Side-chain changes in a minibinder against release factor glutamine methyltransferase

How can a small helical protein fit a surface where oily and charged side chains lie side by side? This site on release factor glutamine methyltransferase mixes leucines with arginines, aspartates and glutamates. Covering a nonpolar group is generally favorable, while a polar group that is stripped of water needs a new partner.

Target sequence: MRPEPAPLEPAGPEAAGPESTWPDAATSIRAALAAAARRLAPHSDTPRLDAELLMAHALGVDRGQLLLADLGAPAPDGFDALVARREADEPVAYIVGRRAFWTIELEVGPGVLVPRPDSETLIDAAVDHFGARSPRTILDLGTGPGTLLLAALDHWWQAHGLGIDASEDALAYARRNAARLGLAPRAEFRLGNWADGVSGPFDLILCNPPYVETGADLPADVRGWEPPSALFAGADGLDDYRRLAPQILGLLAPDGVACIELGAGQADRVAALFGATGASTDTRADLGGHRRCLLVRA

Starting binder, 81 residues: MSAFEKLLKFSEENELEGFQIIADFLRKYKEEKGEVTEEGYEEILKEFKEYLRKVDIPTEEKYDLFRIFREYIWDVIEAER

A model of the two together, with the target as the first chain:
Amino acid sequence: MRPEPAPLEPAGPEAAGPESTWPDAATSIRAALAAAARRLAPHSDTPRLDAELLMAHALGVDRGQLLLADLGAPAPDGFDALVARREADEPVAYIVGRRAFWTIELEVGPGVLVPRPDSETLIDAAVDHFGARSPRTILDLGTGPGTLLLAALDHWWQAHGLGIDASEDALAYARRNAARLGLAPRAEFRLGNWADGVSGPFDLILCNPPYVETGADLPADVRGWEPPSALFAGADGLDDYRRLAPQILGLLAPDGVACIELGAGQADRVAALFGATGASTDTRADLGGHRRCLLVRA
Amino acid sequence: MSAFEKLLKFSEENELEGFQIIADFLRKYKEEKGEVTEEGYEEILKEFKEYLRKVDIPTEEKYDLFRIFREYIWDVIEAER
């Protein structure tokens, strides 16, 4: 036996039996991830991804760095506590305080919608529309923590944008995110109600409105945690689309486009609302094959 | 070993499902087109996105994996400059 100190007594949760507390005998990252994924299965459609994001946070790395790490290494103390918060249905993004979107990472927390990966479809659609061209002026309606606007400004380095939200809490996140990303010189944020009082023209309009029907059954990590005003849009989910549709065409620059997020099963009804204003519309599918973006043109 | 081959080998040896998806794609890409270059950056991303449409994983995981893939490919290109 080396003159090293005896194995440490279990200091945290009741450890099983007399197992060694040497770092090499501790629960590996690999084993901790597998166990966490099993624990999170009742709480998430993506329990393994959730466990990986929590592990990356506990290690102080991003998920890409975790995926390159030696998973045989000991799991960090504190990982189990993060898993316990997720078991209580707290969103991963609120536990971590950050959410990756497009090419950026956003600070998020209570009071803002957690950025949805499906919303990247709006940026994809805009990139395809502009091709070799670039928008110079961008409007983001319902900007939240700056998700769509800041992603677009990161992609088109010469663009300037205006983000509008009815929530001062959301705009506080948006302004901090713009500052942290070095985008503040090209991003203005304004308290407002959709495009009320906004003068165009804009080359690109982005909007992810609330579109959930009142009374819809939502996952517990959404229903109990995220702001209802960012989710619900009346009995049929279309209240905000009805508000938005008459505002859009008058704000578009020549050859401009609006990219409006769609909820499940809503594409035809929303396209009809915008089409009634004289707009030309088209759709794009997300990576799951669902029509997620309505493109609106004059 | 090129940065592309390092990424492929690490992906093949990693037991995480996301890396197995990346390895399967990169192996096919290398066989058909060789190693990615700066000129091929937009092409390989477009091809991986189309590959992901056909993979049977949740949509959220597809977007997360695409974002990580984009970062890895950029790192490969930067390493070869």

The consequences of each change are deduced from how a computer model rates the interface it predicts, so neither structures nor outcomes are measured. Each round makes one change to the parent sequence, meaning the best design so far.

Round 1. Binder Tyr63, in helix 4, lies against target Pro117, Asp118, Glu120 and Leu287, and hydrogen bonds to Thr121 and the Leu287 backbone. What does Y63F do?

Result: The calculation strongly disfavors it. Phenylalanine keeps the packing and adds target Asp286, but both hydrogen bonds go, and binder Glu61 and Ile68 lose touch with target Thr46 and Leu67, respectively. In this particular sequence, the hydroxyl may help hold helix 4 in place.

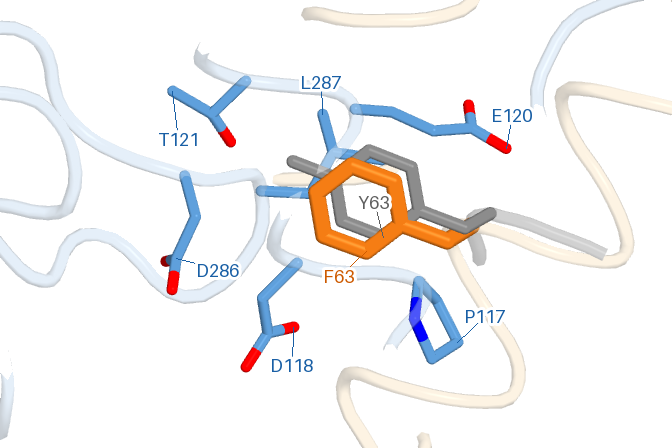
Y63F, with the old side chain in gray, the new one in orange, and target Pro117, Asp118, Glu120, Thr121, Asp286 and Leu287 in blue. In every panel, a dashed line is a polar contact in that particular model; some don't hold up in repeat predictions, and the text doesn't count them.

Round 2. Binder Lys49, in helix 3, forms a salt bridge with target Asp124 and touches Leu287. How does K49T fare?

Result: Binding is predicted to be much weaker. Threonine still meets target Leu287, but the salt bridge disappears, and binder Leu16 and Ile68 come away from target Leu67. A short, neutral side chain probably cannot replace lysine's reach toward the aspartate.

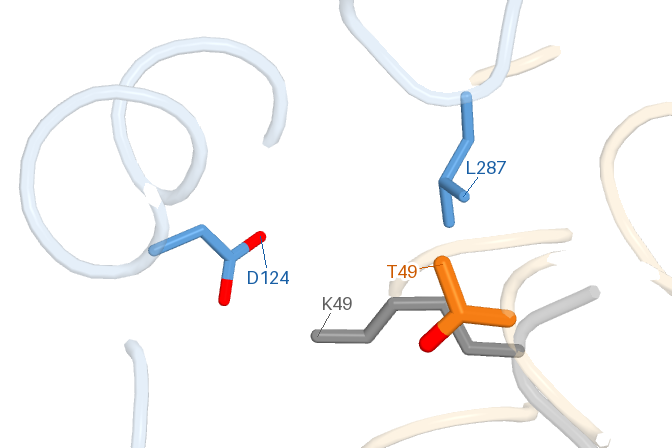
K49T beside target Asp124 and Leu287.

Round 3. Binder Arg70, in helix 4, hydrogen bonds to the backbone of target Trp102. What follows from R70N?

Result: The change is disfavored by the calculation. Asparagine makes no lasting contact with the target. It can donate hydrogen bonds, but is likely too short to span this gap.

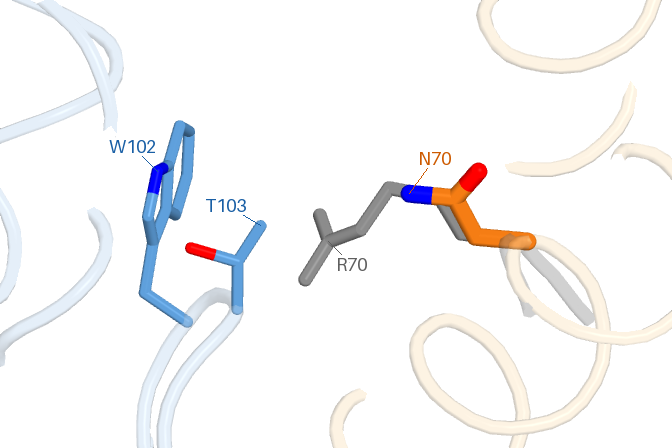
R70N with target Trp102 and Thr103.

Round 4. Binder Arg67, also in helix 4, rests against target Ala100. What happens with R67A?

Result: Predicted binding is about the same, and the change is not kept. Alanine has no steady partner on the target, which suggests that the arginine's contact contributes little.

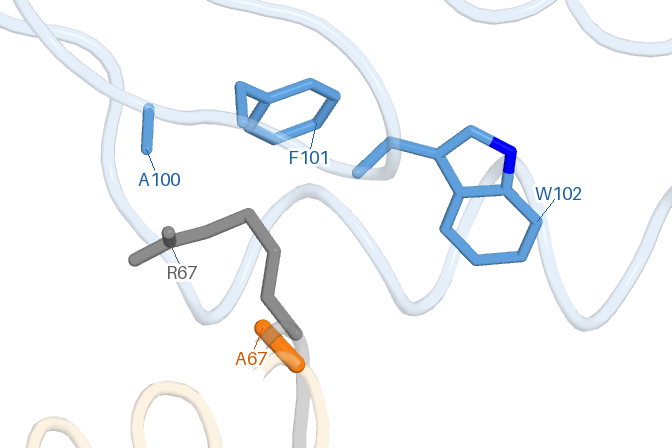
R67A near target Ala100, Phe101 and Trp102.

Round 5. Binder Phe10, in helix 1, sits against target Leu67 and Leu68. What is the effect of F10R?

Result: This variant is predicted to bind more tightly and becomes the parent sequence. Arginine touches only Leu68 of that pair, while binder Glu61 and Asp64 lose contact with target Thr46 and Leu49, respectively. These contacts do not explain the gain, though arginine's nonpolar stem and water-loving tip may suit the edge of a leucine patch.

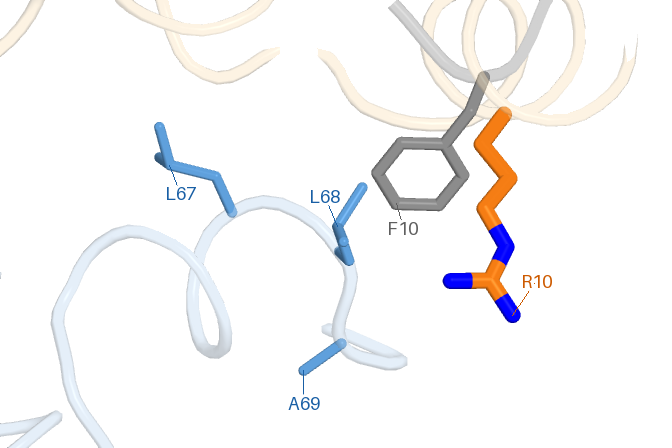
F10R alongside target Leu67, Leu68 and Ala69.

Round 6. In the new parent sequence, binder Tyr63 has its earlier packing and hydrogen bonds and also touches target Asp286. What does Y63N do?

Result: Much weaker binding is predicted. Asparagine touches target Pro117 and hydrogen bonds to Asp118, but gives up Glu120, Thr121, Asp286 and Leu287. Among other shifts, binder Glu60 approaches the like-charged target Asp50, and binder Ile68 and Tyr72 leave the leucine patch. New contacts from binder Arg53 and Arg70 apparently cannot make up for the missing ring.

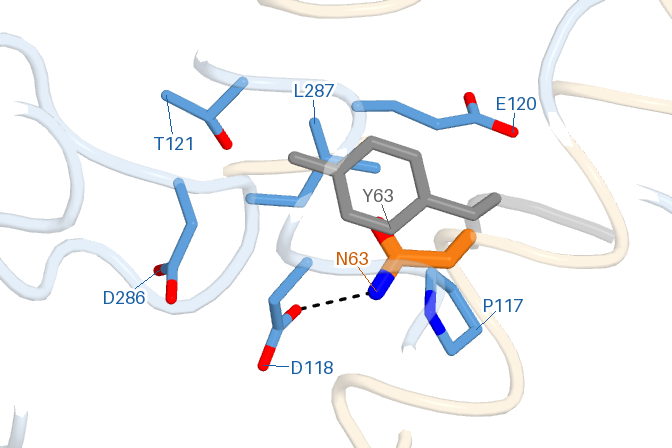
Y63N among target Pro117, Asp118, Glu120, Thr121, Asp286 and Leu287.

Round 7. Binder Phe19, in helix 2, contacts target Leu67 and Leu68. How does F19I compare?

Result: The calculation favors it, and F19I joins F10R in the parent sequence. Isoleucine touches the same leucines, so the contacts alone give no reason. A smaller, branched side chain may fit against them more comfortably than a flat ring.

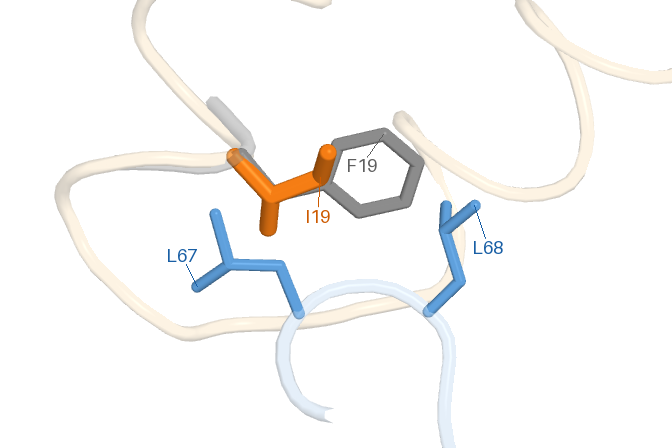
F19I next to target Leu67 and Leu68.

Round 8. Binder Ser11, in helix 1, only grazes target Leu68. What comes of S11L?

Result: It is predicted to bind more weakly, so serine stays. Leucine does settle against target Leu68, but binder Asn14 loses target Ala69 and Leu71, and binder Leu16 loses target Leu33. The added bulk may displace the binder loop that carries those two residues.

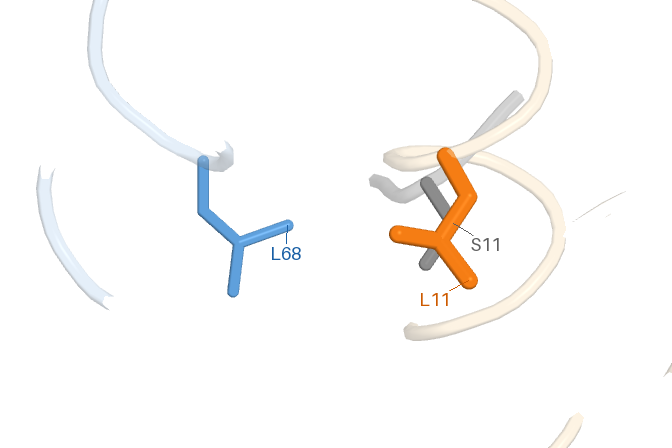
S11L with target Leu68.

Round 9. Binder Tyr63 still lies against target Pro117, Asp118, Glu120, Asp286 and Leu287, hydrogen bonding to Thr121 and the Leu287 backbone. What does Y63F do in the present parent sequence?

Result: The prediction hardly moves, and tyrosine is retained. Phenylalanine again keeps the packing and loses the hydrogen bonds, but this time binder Ile68 stays on target Leu67. The contrast with round 1 suggests that, with binder Arg10 and Ile19 both present, the interface depends less on the hydroxyl.

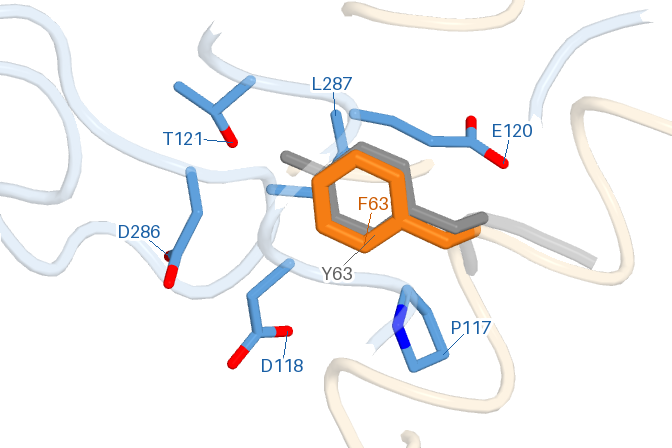
Y63F amid target Pro117, Asp118, Glu120, Thr121, Asp286 and Leu287.

Round 10. Binder Glu71, in helix 4, sits near another negative charge, target Asp62. How does E71H fare?

Result: The calculation has no real preference, and the parent sequence stands. Histidine removes the like-charge pairing but finds no steady contact. The repulsion may be mild, perhaps because water screens it.

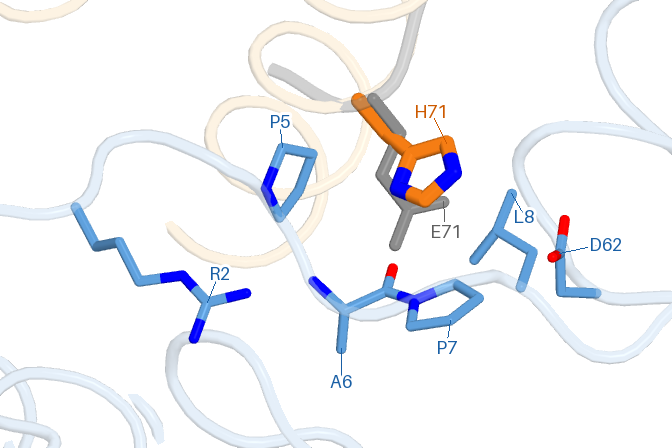
E71H with target Arg2, Pro5, Ala6, Pro7, Leu8 and Asp62.

Round 11. Binder Ile68, in helix 4, nestles against target Arg63, Gly64 and Leu67. What happens with I68K?

Result: The change is heavily disfavored by the calculation. Lysine keeps only target Arg63, bringing positive charges together. Binder Asn14 and Leu16 each lose some packing, and the salt bridge from binder Glu17 to target Arg48 breaks. Repulsion and lost nonpolar contact probably both contribute.

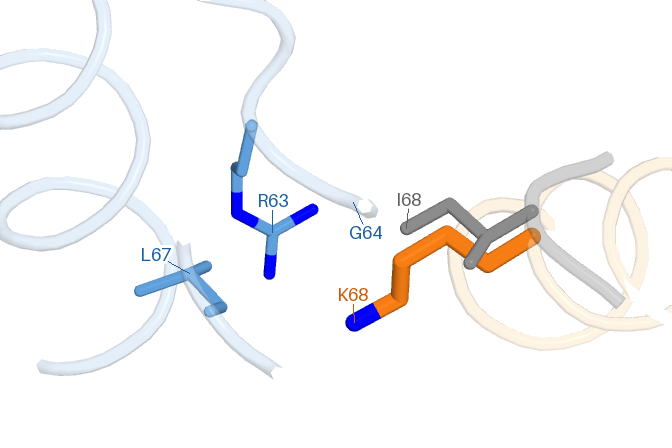
I68K beside target Arg63, Gly64 and Leu67.

Round 12. Binder Leu65, in helix 4, makes only glancing contact with target Arg63 and Leu67. What is the effect of L65Q?

Result: Predicted binding is far weaker. Glutamine has no stable target contact, binder Asn14 loses its hydrogen bonds to the backbone of target Leu67 and Ala69, and binder Leu16 leaves target Leu33. Binder Glu60 also nears target Asp50. The leucine may act mainly through packing within the binder that positions the loop.

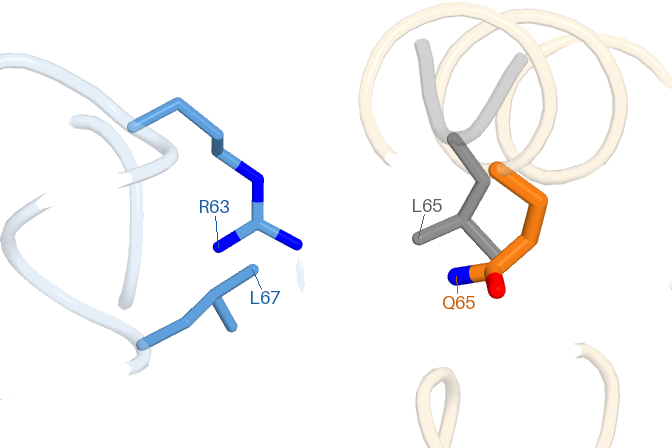
L65Q near target Arg63 and Leu67.

Round 13. The parent sequence keeps binder Leu65, just brushing target Arg63 and Leu67. What does L65V do?

Result: This variant, too, is predicted to bind much more weakly. Valine makes no steady target contact, and binder Asn14 and Leu16 again lose partners. Nonpolar character alone seems insufficient, and leucine's length or its greater ease in a helix may matter.

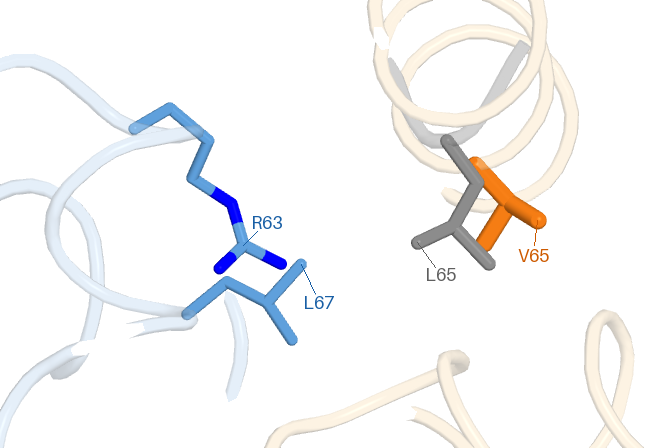
L65V with target Arg63 and Leu67.

Round 14. Binder Glu71 remains close to target Asp62. What follows from E71R?

Result: Predicted binding is essentially unchanged, and glutamate stays. Arginine could in principle pair with the aspartate, but no lasting contact forms. Opposite charge apparently offers little without suitable geometry.

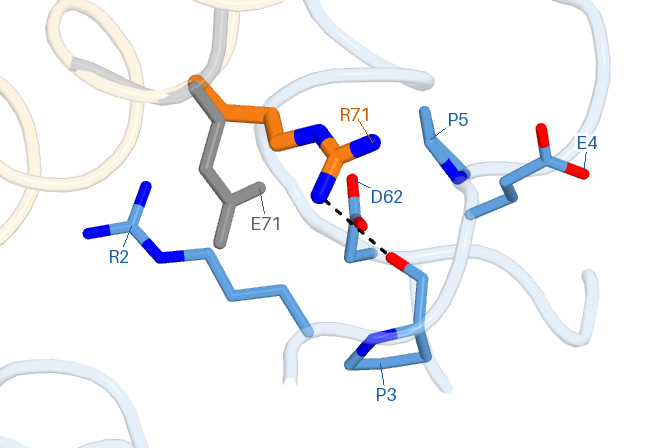
E71R with target Arg2, Pro3, Glu4, Pro5 and Asp62.

Round 15. Binder Leu7, in helix 1, leans on target Leu68. How does L7F compare?

Result: The calculation rates the two about equally, so leucine remains. Phenylalanine keeps the contact with target Leu68 and binder Asn14 gains one, but binder Arg10 and Asn14 lose their hydrogen bonds to the target backbone. The gain and the losses may roughly cancel.

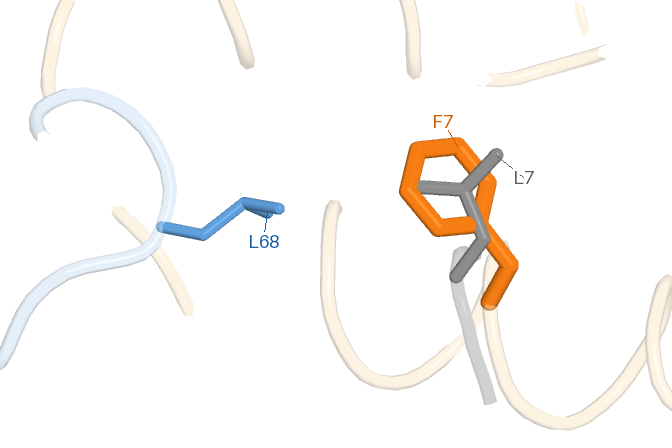
L7F next to target Leu68.

Round 16. With binder Glu71 still neighboring the like-charged target Asp62, what comes of E71M?

Result: It is neither favored nor disfavored by the calculation, and is not carried forward. Methionine makes no steady target contact. Since histidine and arginine behave similarly, this position probably adds little to the interface.

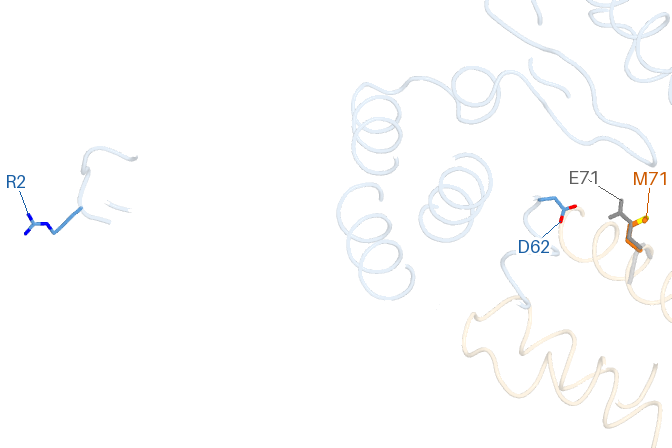
E71M near target Arg2 and Asp62.

Round 17. Binder Glu61, in helix 4, touches target Leu49. What does E61D do?

Result: Predicted binding stays about level, and the parent sequence is kept. Aspartate holds on to target Leu49 and adds a salt bridge with Arg63, while binder Asn14 gains contacts with target Leu66 and Leu67. The extra contacts bring no evident benefit, possibly because pairing charges also costs them some of their water.

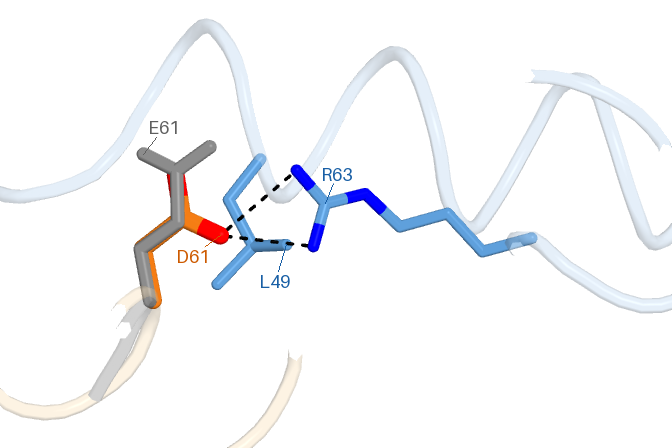
E61D alongside target Leu49 and Arg63.

Which design comes out best? It is the one from round 7, carrying F10R and F19I, and it is predicted to bind much more tightly than the start, with a confidently modelled interface.

Final sequence: MSAFEKLLKRSEENELEGIQIIADFLRKYKEEKGEVTEEGYEEILKEFKEYLRKVDIPTEEKYDLFRIFREYIWDVIEAER

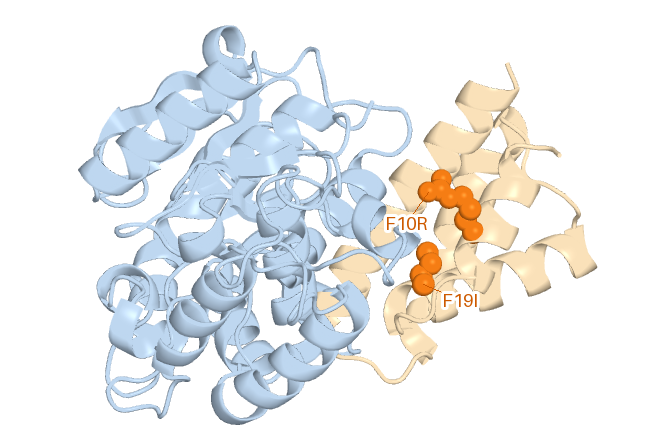
The whole final complex, with the target in pale blue, the binder in pale orange, and the F10R and F19I side chains as orange spheres.

What does this target want from a binder? Around target Leu67 and Leu68, the predictions favor aliphatic packing: isoleucine over phenylalanine at binder position 19, isoleucine over lysine at 68, and arginine over phenylalanine at 10. They also favor the small serine at binder position 11 and leucine at 65, both of which appear to preserve the loop contacts of binder Asn14 and Leu16.

Across the rest of the site, the predictions favor an aromatic ring at binder position 63, against target Pro117 and Leu287. Tyrosine is the safer choice, since phenylalanine matches it in only one of the two sequences tested. Long, basic side chains are preferred at binder positions 49 and 70, where they reach target Asp124 and the Trp102 backbone. Binder positions 7, 61, 67 and 71 tolerate the changes tried without clear gain.

In the binder, the predictions argue against shortening Lys49 or Arg70, removing the ring at 63, adding bulk at 11, making 65 polar or smaller, and placing a positive charge at 68 beside target Arg63.